The site on this target, the phytocyanin domain of rice early nodulin-like protein 1, poses a problem of mixed chemistry. Nonpolar and aromatic side chains on its strands lie near charged ones on its helices and loops, so a binder must cover a greasy surface without stranding charges away from water.

Target sequence: YVFYAGGRDGWVVDPAESFNYWAERNRFQVNDTIVFLHDDEVGGSVLQVTEGDFDTCSTGNPVQRLEDVAAGRSVFRFDRSGPFFFISGDEDRCQKGQKLYIIVMA

Starting binder, a helical miniprotein of 81 residues: MLDLFLDDPQPVPLEIKREVVRILERHGFEPANIDAAMDEAVEAARAAGLDDDEQADVAIFLYRVYRRYRAARREEEARRQ

Modelled complex:
Amino acid sequence: YVFYAGGRDGWVVDPAESFNYWAERNRFQVNDTIVFLHDDEVGGSVLQVTEGDFDTCSTGNPVQRLEDVAAGRSVFRFDRSGPFFFISGDEDRCQKGQKLYIIVMA
Amino acid sequence: MLDLFLDDPQPVPLEIKREVVRILERHGFEPANIDAAMDEAVEAARAAGLDDDEQADVAIFLYRVYRRYRAARREEEARRQ
């Protein structure tokens, strides 16, 4: 399955509780794909991080930086079960709520 | 504090919520043990007859409780230092 992070709003700064709500109302399994639709600007990047860095919005040592597959479109395929943590490449945007974690089922 | 986790609105049967909290307590809420605790909780849910969607609800509940507990611990430690 292919999911769009945040649904219609996409990967934006300052969502209400939409990312957490969006994640909890969806079921994710190994091999599913998540798509981040963002502005094609410098601060629109997506980082996969550890749980600790997710909590602190630390952008300096990500697990990986998601590259765009097309303008304003980053994708990630879940290759294992468990938690995955994504934040904005901009610490201030992350602190404003541009962050998402997902529990992937086997 | 653990009683407050049972009031969590996640649609998980109360008996399963209790088992999740017991599993987390046994593992000490340690980050290193969270994957094992998750596997245990999902297996307990499956053994109790919960379907795949309900098992996902249990996993979400477990992780939410775990994160709430750790956040409370960090705040307490900050006050002591």

All structures and outcomes here are a model's predictions, unverified by experiment. Each candidate is made from the running best and compared with it. Substitutions are always in the binder, and target residues are identified as such.

## Candidate 1

Problem: The starting design has no reliable placement on the target, so its contacts are unknown. What does Y63H, a smaller and more polar ring in helix 4, do?

Solution: It is predicted to be neutral. The binder still finds no definite position, and the starting design remains the running best.

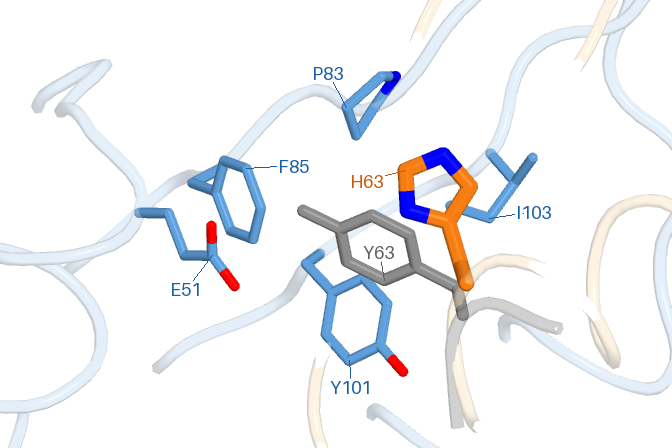
Y63H is shown with target E51, P83, F85, Y101 and I103, the old side chain in gray, the new in orange and the target's residues in blue. The close-ups each come from a single predicted structure, whose polar contacts are dashed; only those that persist from model to model count as bonds in the text.

## Candidate 2

Problem: R70Y trades a positive charge in helix 4 for an aromatic ring. How does it fare?

Solution: The substitution is computed to be slightly unfavorable. With neither version reliably docked, no contact explains why.

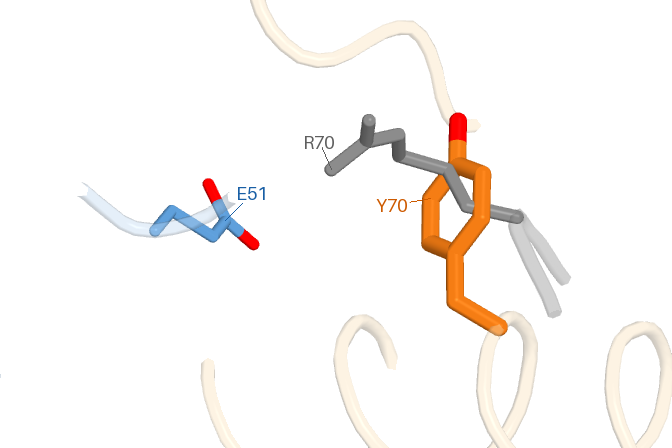
R70Y is shown with target E51.

## Candidate 3

Problem: What follows when D53Q replaces an acid in helix 4 with a longer, uncharged amide?

Solution: This is predicted to be deleterious. The negative charge may matter, although the binding geometry remains unresolved.

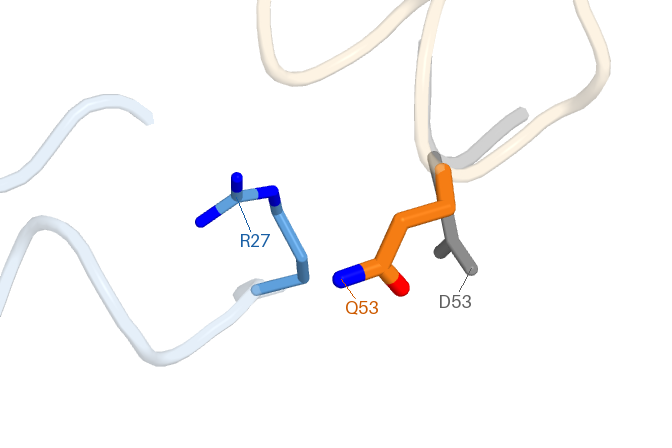
D53Q is shown with target R27.

## Candidate 4

Problem: Y66R puts a flexible cation in place of a ring in helix 4. What is the effect?

Solution: It is predicted to be harmless, but it brings no gain or clear placement and is not kept.

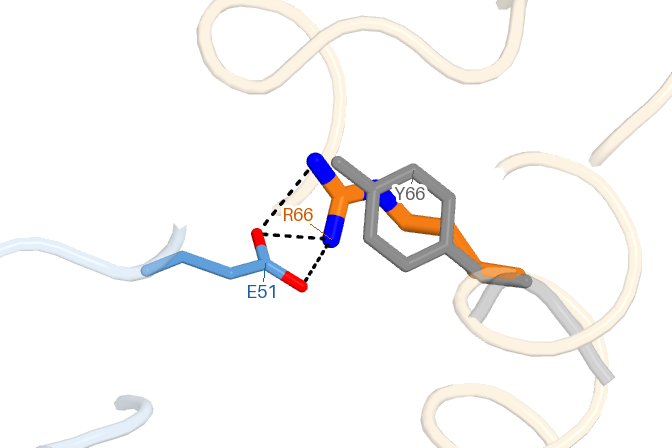
Y66R is shown with target E51.

## Candidate 5

Problem: D53Y/Y63I/R70Y turns two charges in helix 4 into tyrosines and a tyrosine into a branched aliphatic residue. How does it compare?

Solution: By the model, this candidate is less likely to bind. Its contacts are uncertain, and no single substitution can be blamed.

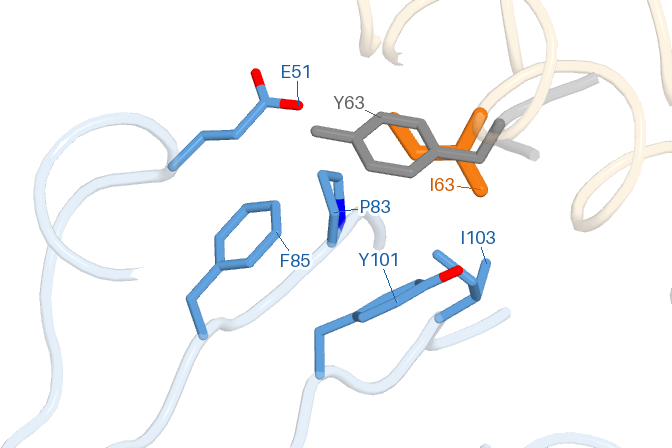
Y63I is shown with target E51, P83, F85, Y101 and I103.

## Candidate 6

Problem: L4F/P31G/V65L enlarges nonpolar residues in helices 1 and 4 and removes a proline from helix 3. What happens?

Solution: The set is predicted to be harmful. Glycine might loosen the backbone, or the added bulk might disturb the fold, but no dependable complex supports either idea.

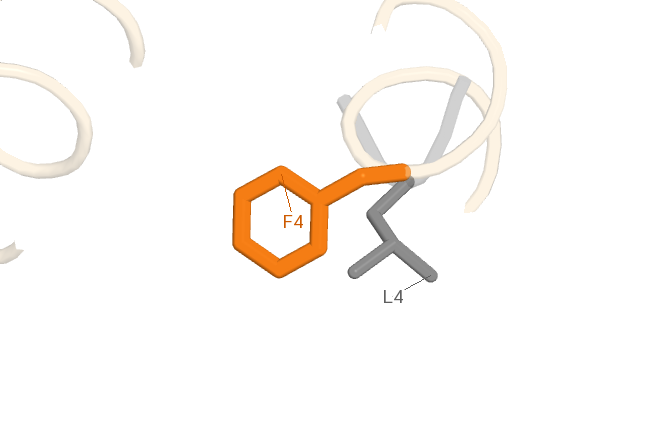
L4F is shown, with no target residue near enough to draw.

## Candidate 7

Problem: M38I replaces a flexible methionine in helix 3 with a shorter, branched isoleucine. How does the design respond?

Solution: The change is computed to be unfavorable. The binder's position stays uncertain, leaving the cause open.

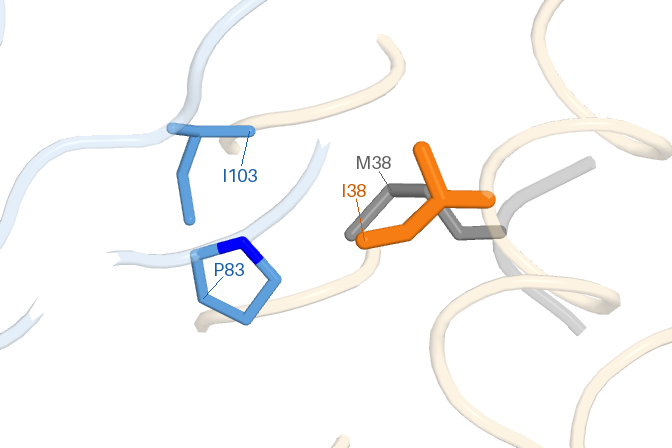
M38I is shown with target P83 and I103.

## Candidate 8

Problem: What comes of A56I, which adds nonpolar bulk to helix 4?

Solution: It is predicted to be deleterious. There may be room here only for a small side chain, though no trustworthy contacts confirm that.

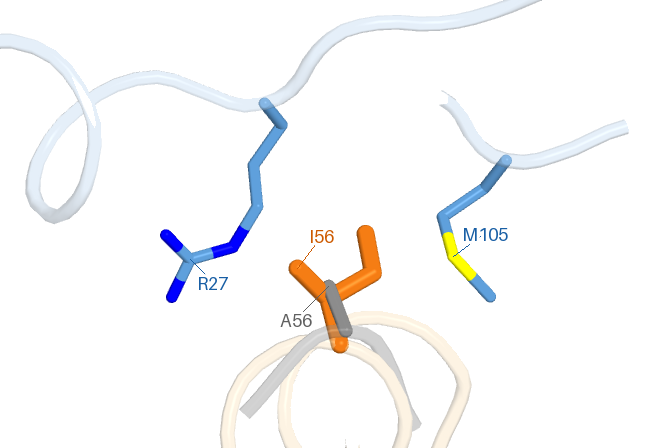
A56I is shown with target R27 and M105.

## Candidate 9

Problem: D53T/R64I/R67Y replaces an acid and two arginines in helix 4 with uncharged residues. What is the outcome?

Solution: The model makes binding less likely and again offers no firm placement. The lost charges may be useful, but their effects cannot be separated.

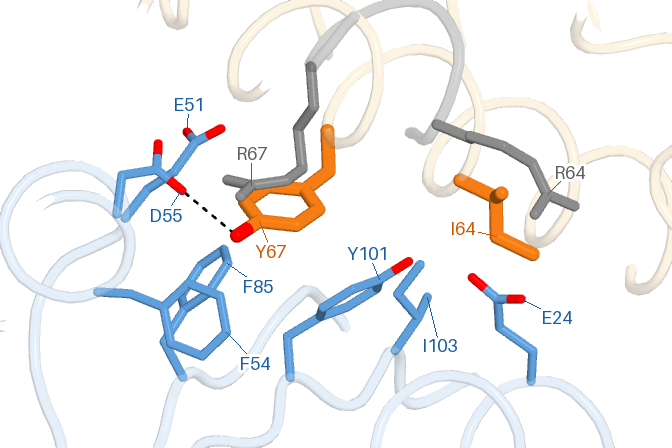
R64I and R67Y are shown with target residues including E24, E51, F54, D55 and Y101.

## Candidate 10

Problem: In helix 4, Y63F/Y66D/R67K removes a hydroxyl, introduces an acid and exchanges one cation for another. How does it fare?

Solution: Together these are predicted to be harmful. No convincing interface emerges to show which is responsible.

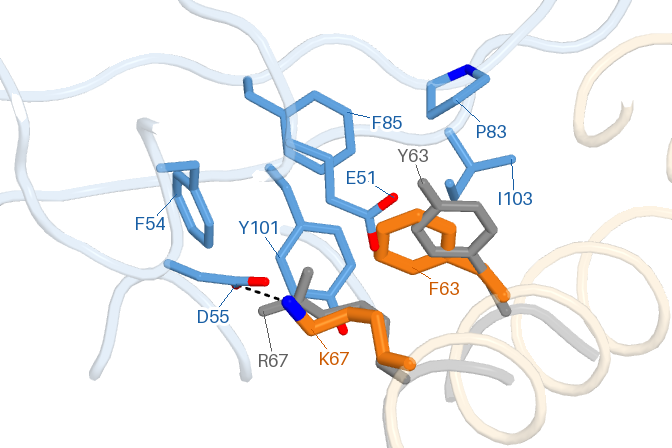
Y63F and R67K are shown with target residues including E51, D55, P83, F85 and Y101.

## Candidate 11

Problem: A56I/R64E/R67Q adds bulk, reverses one charge and neutralizes another, all in helix 4. What results?

Solution: The combination is computed to be unfavorable, with docking still unsettled. A56I alone is already predicted to be harmful, so this says little about the arginines.

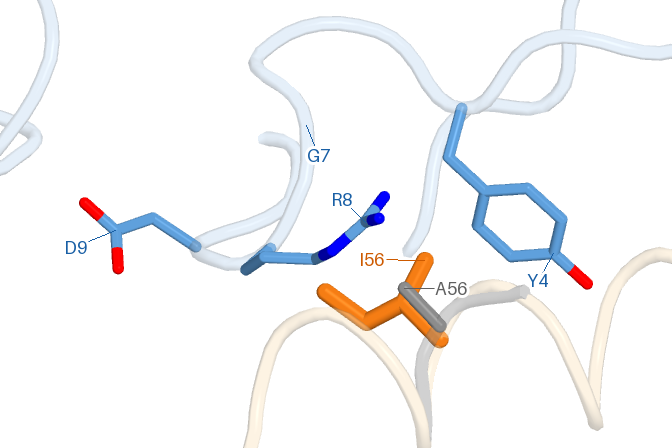
A56I is shown with target Y4, G7, R8 and D9, with the old binder laid onto the new pose.

## Candidate 12

Problem: Y63M replaces a ring in helix 4 with an unbranched, sulfur-containing side chain. What does this do?

Solution: It is predicted to be strongly beneficial and gives a new running best. The binder now has a well-defined position, with M63 against target P83, F85, Y101 and I103. Flexible, nonpolar methionine probably adapts to this hydrophobic strand surface better than the rigid, more polar tyrosine or histidine. Isoleucine and phenylalanine appear here only alongside other substitutions, so their own fit is unknown.

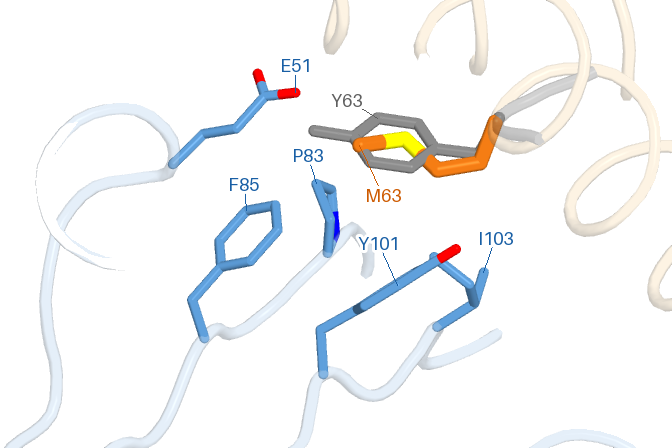
Y63M is shown with target E51, P83, F85, Y101 and I103.

## Candidate 13

Problem: Binder M38 rests on target P83 and I103, binder M63 covers the hydrophobic patch, and binder Y66 touches and hydrogen-bonds to target E51. What does M38F/M63F/Y66R do?

Solution: It is predicted to be deleterious. Binder F38 shifts to target S81, G82 and M105, while binder F63 keeps target P83 and I103 but loses F85 and Y101. Binder R66 forms a salt bridge with target E51. Elsewhere, binder I34 gains contact with target E51, P83 and F85, and binder D53 loses its salt bridge to target R27. The new rings may push the binder into a poorer fit, but no substitution is isolated.

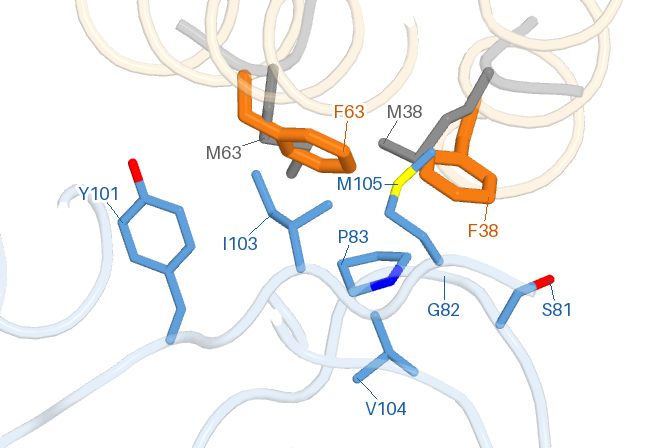
M38F and M63F are shown with target residues including S81, G82, P83, Y101, I103 and M105.

## Candidate 14

Problem: Binder Q10, in a loop, and A72, in helix 4, make no lasting target contact, while D35 in helix 3 grazes target P83. How does Q10Y/D35N/A72L compare?

Solution: The trio is predicted to be helpful and joins Y63M in the running best. Binder Y10 lies against target E24, binder N35 brushes target R80, G82 and P83, and binder L72 has no steady partner. The tyrosine may widen the interface, and an amide may sit more easily than an acid beside proline, but the credit belongs to the set.

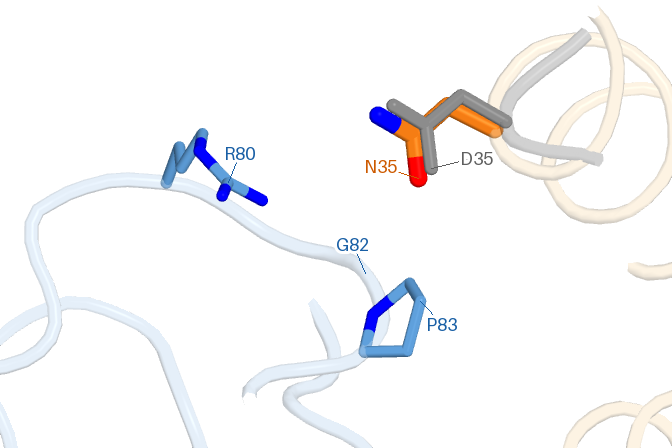
D35N is shown with target R80, G82 and P83.

## Candidate 15

Problem: Binder N35 lightly contacts target R80, G82 and P83. What happens when N35Q lengthens it by one carbon?

Solution: The change is predicted to be neutral and is not kept. Binder Q35 skims target S81, G82 and P83, and binder M63 loses contact with target Y101. This peripheral position seems to accept either amide.

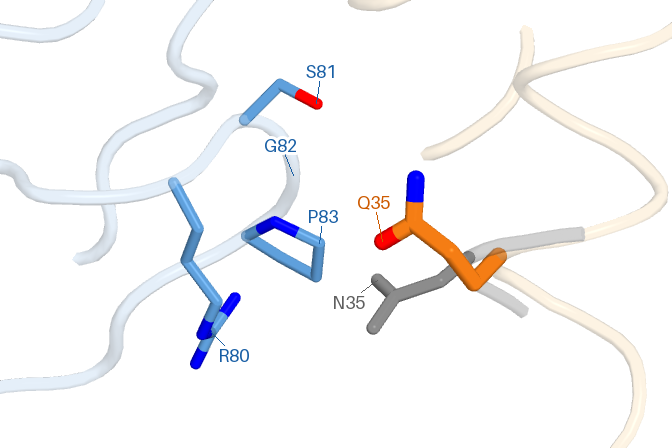
N35Q is shown with target R80, S81, G82 and P83.

## Candidate 16

Problem: Binder L2, in a loop, and V21 and H27, in helix 2, have no persistent target contacts. What is the effect of L2P/V21L/H27R?

Solution: It is predicted to be harmless, and the running best stays as it is. The new residues do not engage the target either, which probably explains the result.

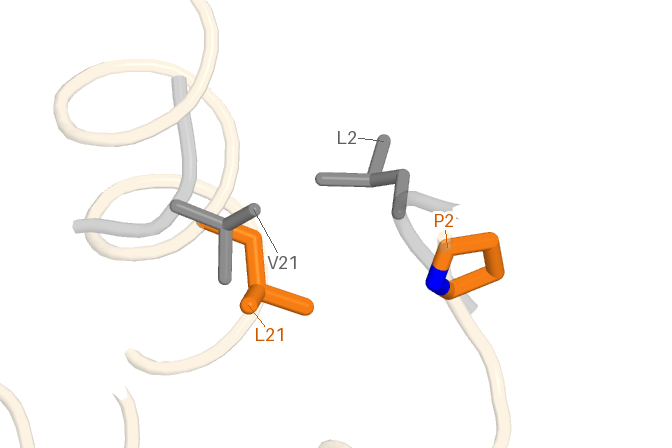
L2P and V21L are shown, with no target residue near enough to draw.

## Candidate 17

Problem: Binder M38, in helix 3, lies against target P83 and I103. What does M38I do in the present running best?

Solution: By the model, this candidate is more likely to bind, and it becomes the running best. Binder I38 only grazes target P83, so contacts do not explain the gain. The same substitution is computed to be unfavorable in the starting design, which suggests that its value depends on the intervening changes, perhaps the methionine at binder position 63.

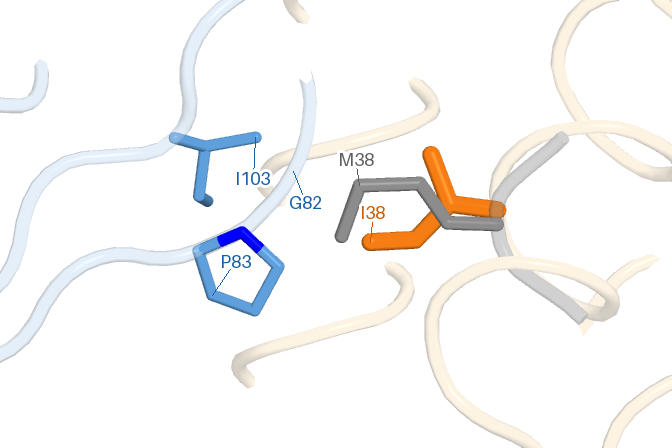
M38I is shown with target G82, P83 and I103.

## What the target wants

The overall best design is candidate 17, carrying Q10Y/D35N/M38I/Y63M/A72L. It has a confidently predicted interface and is, by the model, far more likely to bind than the start.

Final sequence: MLDLFLDDPYPVPLEIKREVVRILERHGFEPANINAAIDEAVEAARAAGLDDDEQADVAIFLMRVYRRYRALRREEEARRQ

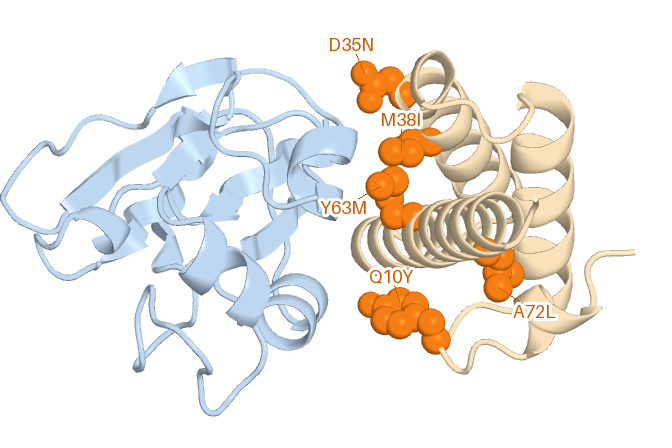
The final complex is shown with the target in pale blue, the binder in pale orange and side chains that differ from the start as orange spheres.

The predictions favor a helix with a nonpolar center and matching charges on either side. The clearest preference is for methionine at binder position 63, which in the final complex meets target P83, Y101 and I103. Binder I60 adds packing against target E24 and I103, and the small binder residues V42, A56 and A59 gather around target M105.

Around this center, binder D53 and D57 form salt bridges with target R27. Binder arginines answer the acids: R64 pairs with target E24, R67 with target E51 and D55, and R74 with target D55. Binder R67 also leans on target F54 and Y101, binder Y66 hydrogen-bonds to target E51, and binder Y10 rests on target E24. Most of these roles are read from the modelled structure and are not tested singly.

The predictions argue against removing the acid at binder position 53 or enlarging A56 to isoleucine. Less certainly, they discourage rings at binder position 63 and replacement of binder R64 or R67. They favor isoleucine at binder position 38 only in the design that already carries M63 and the other retained substitutions.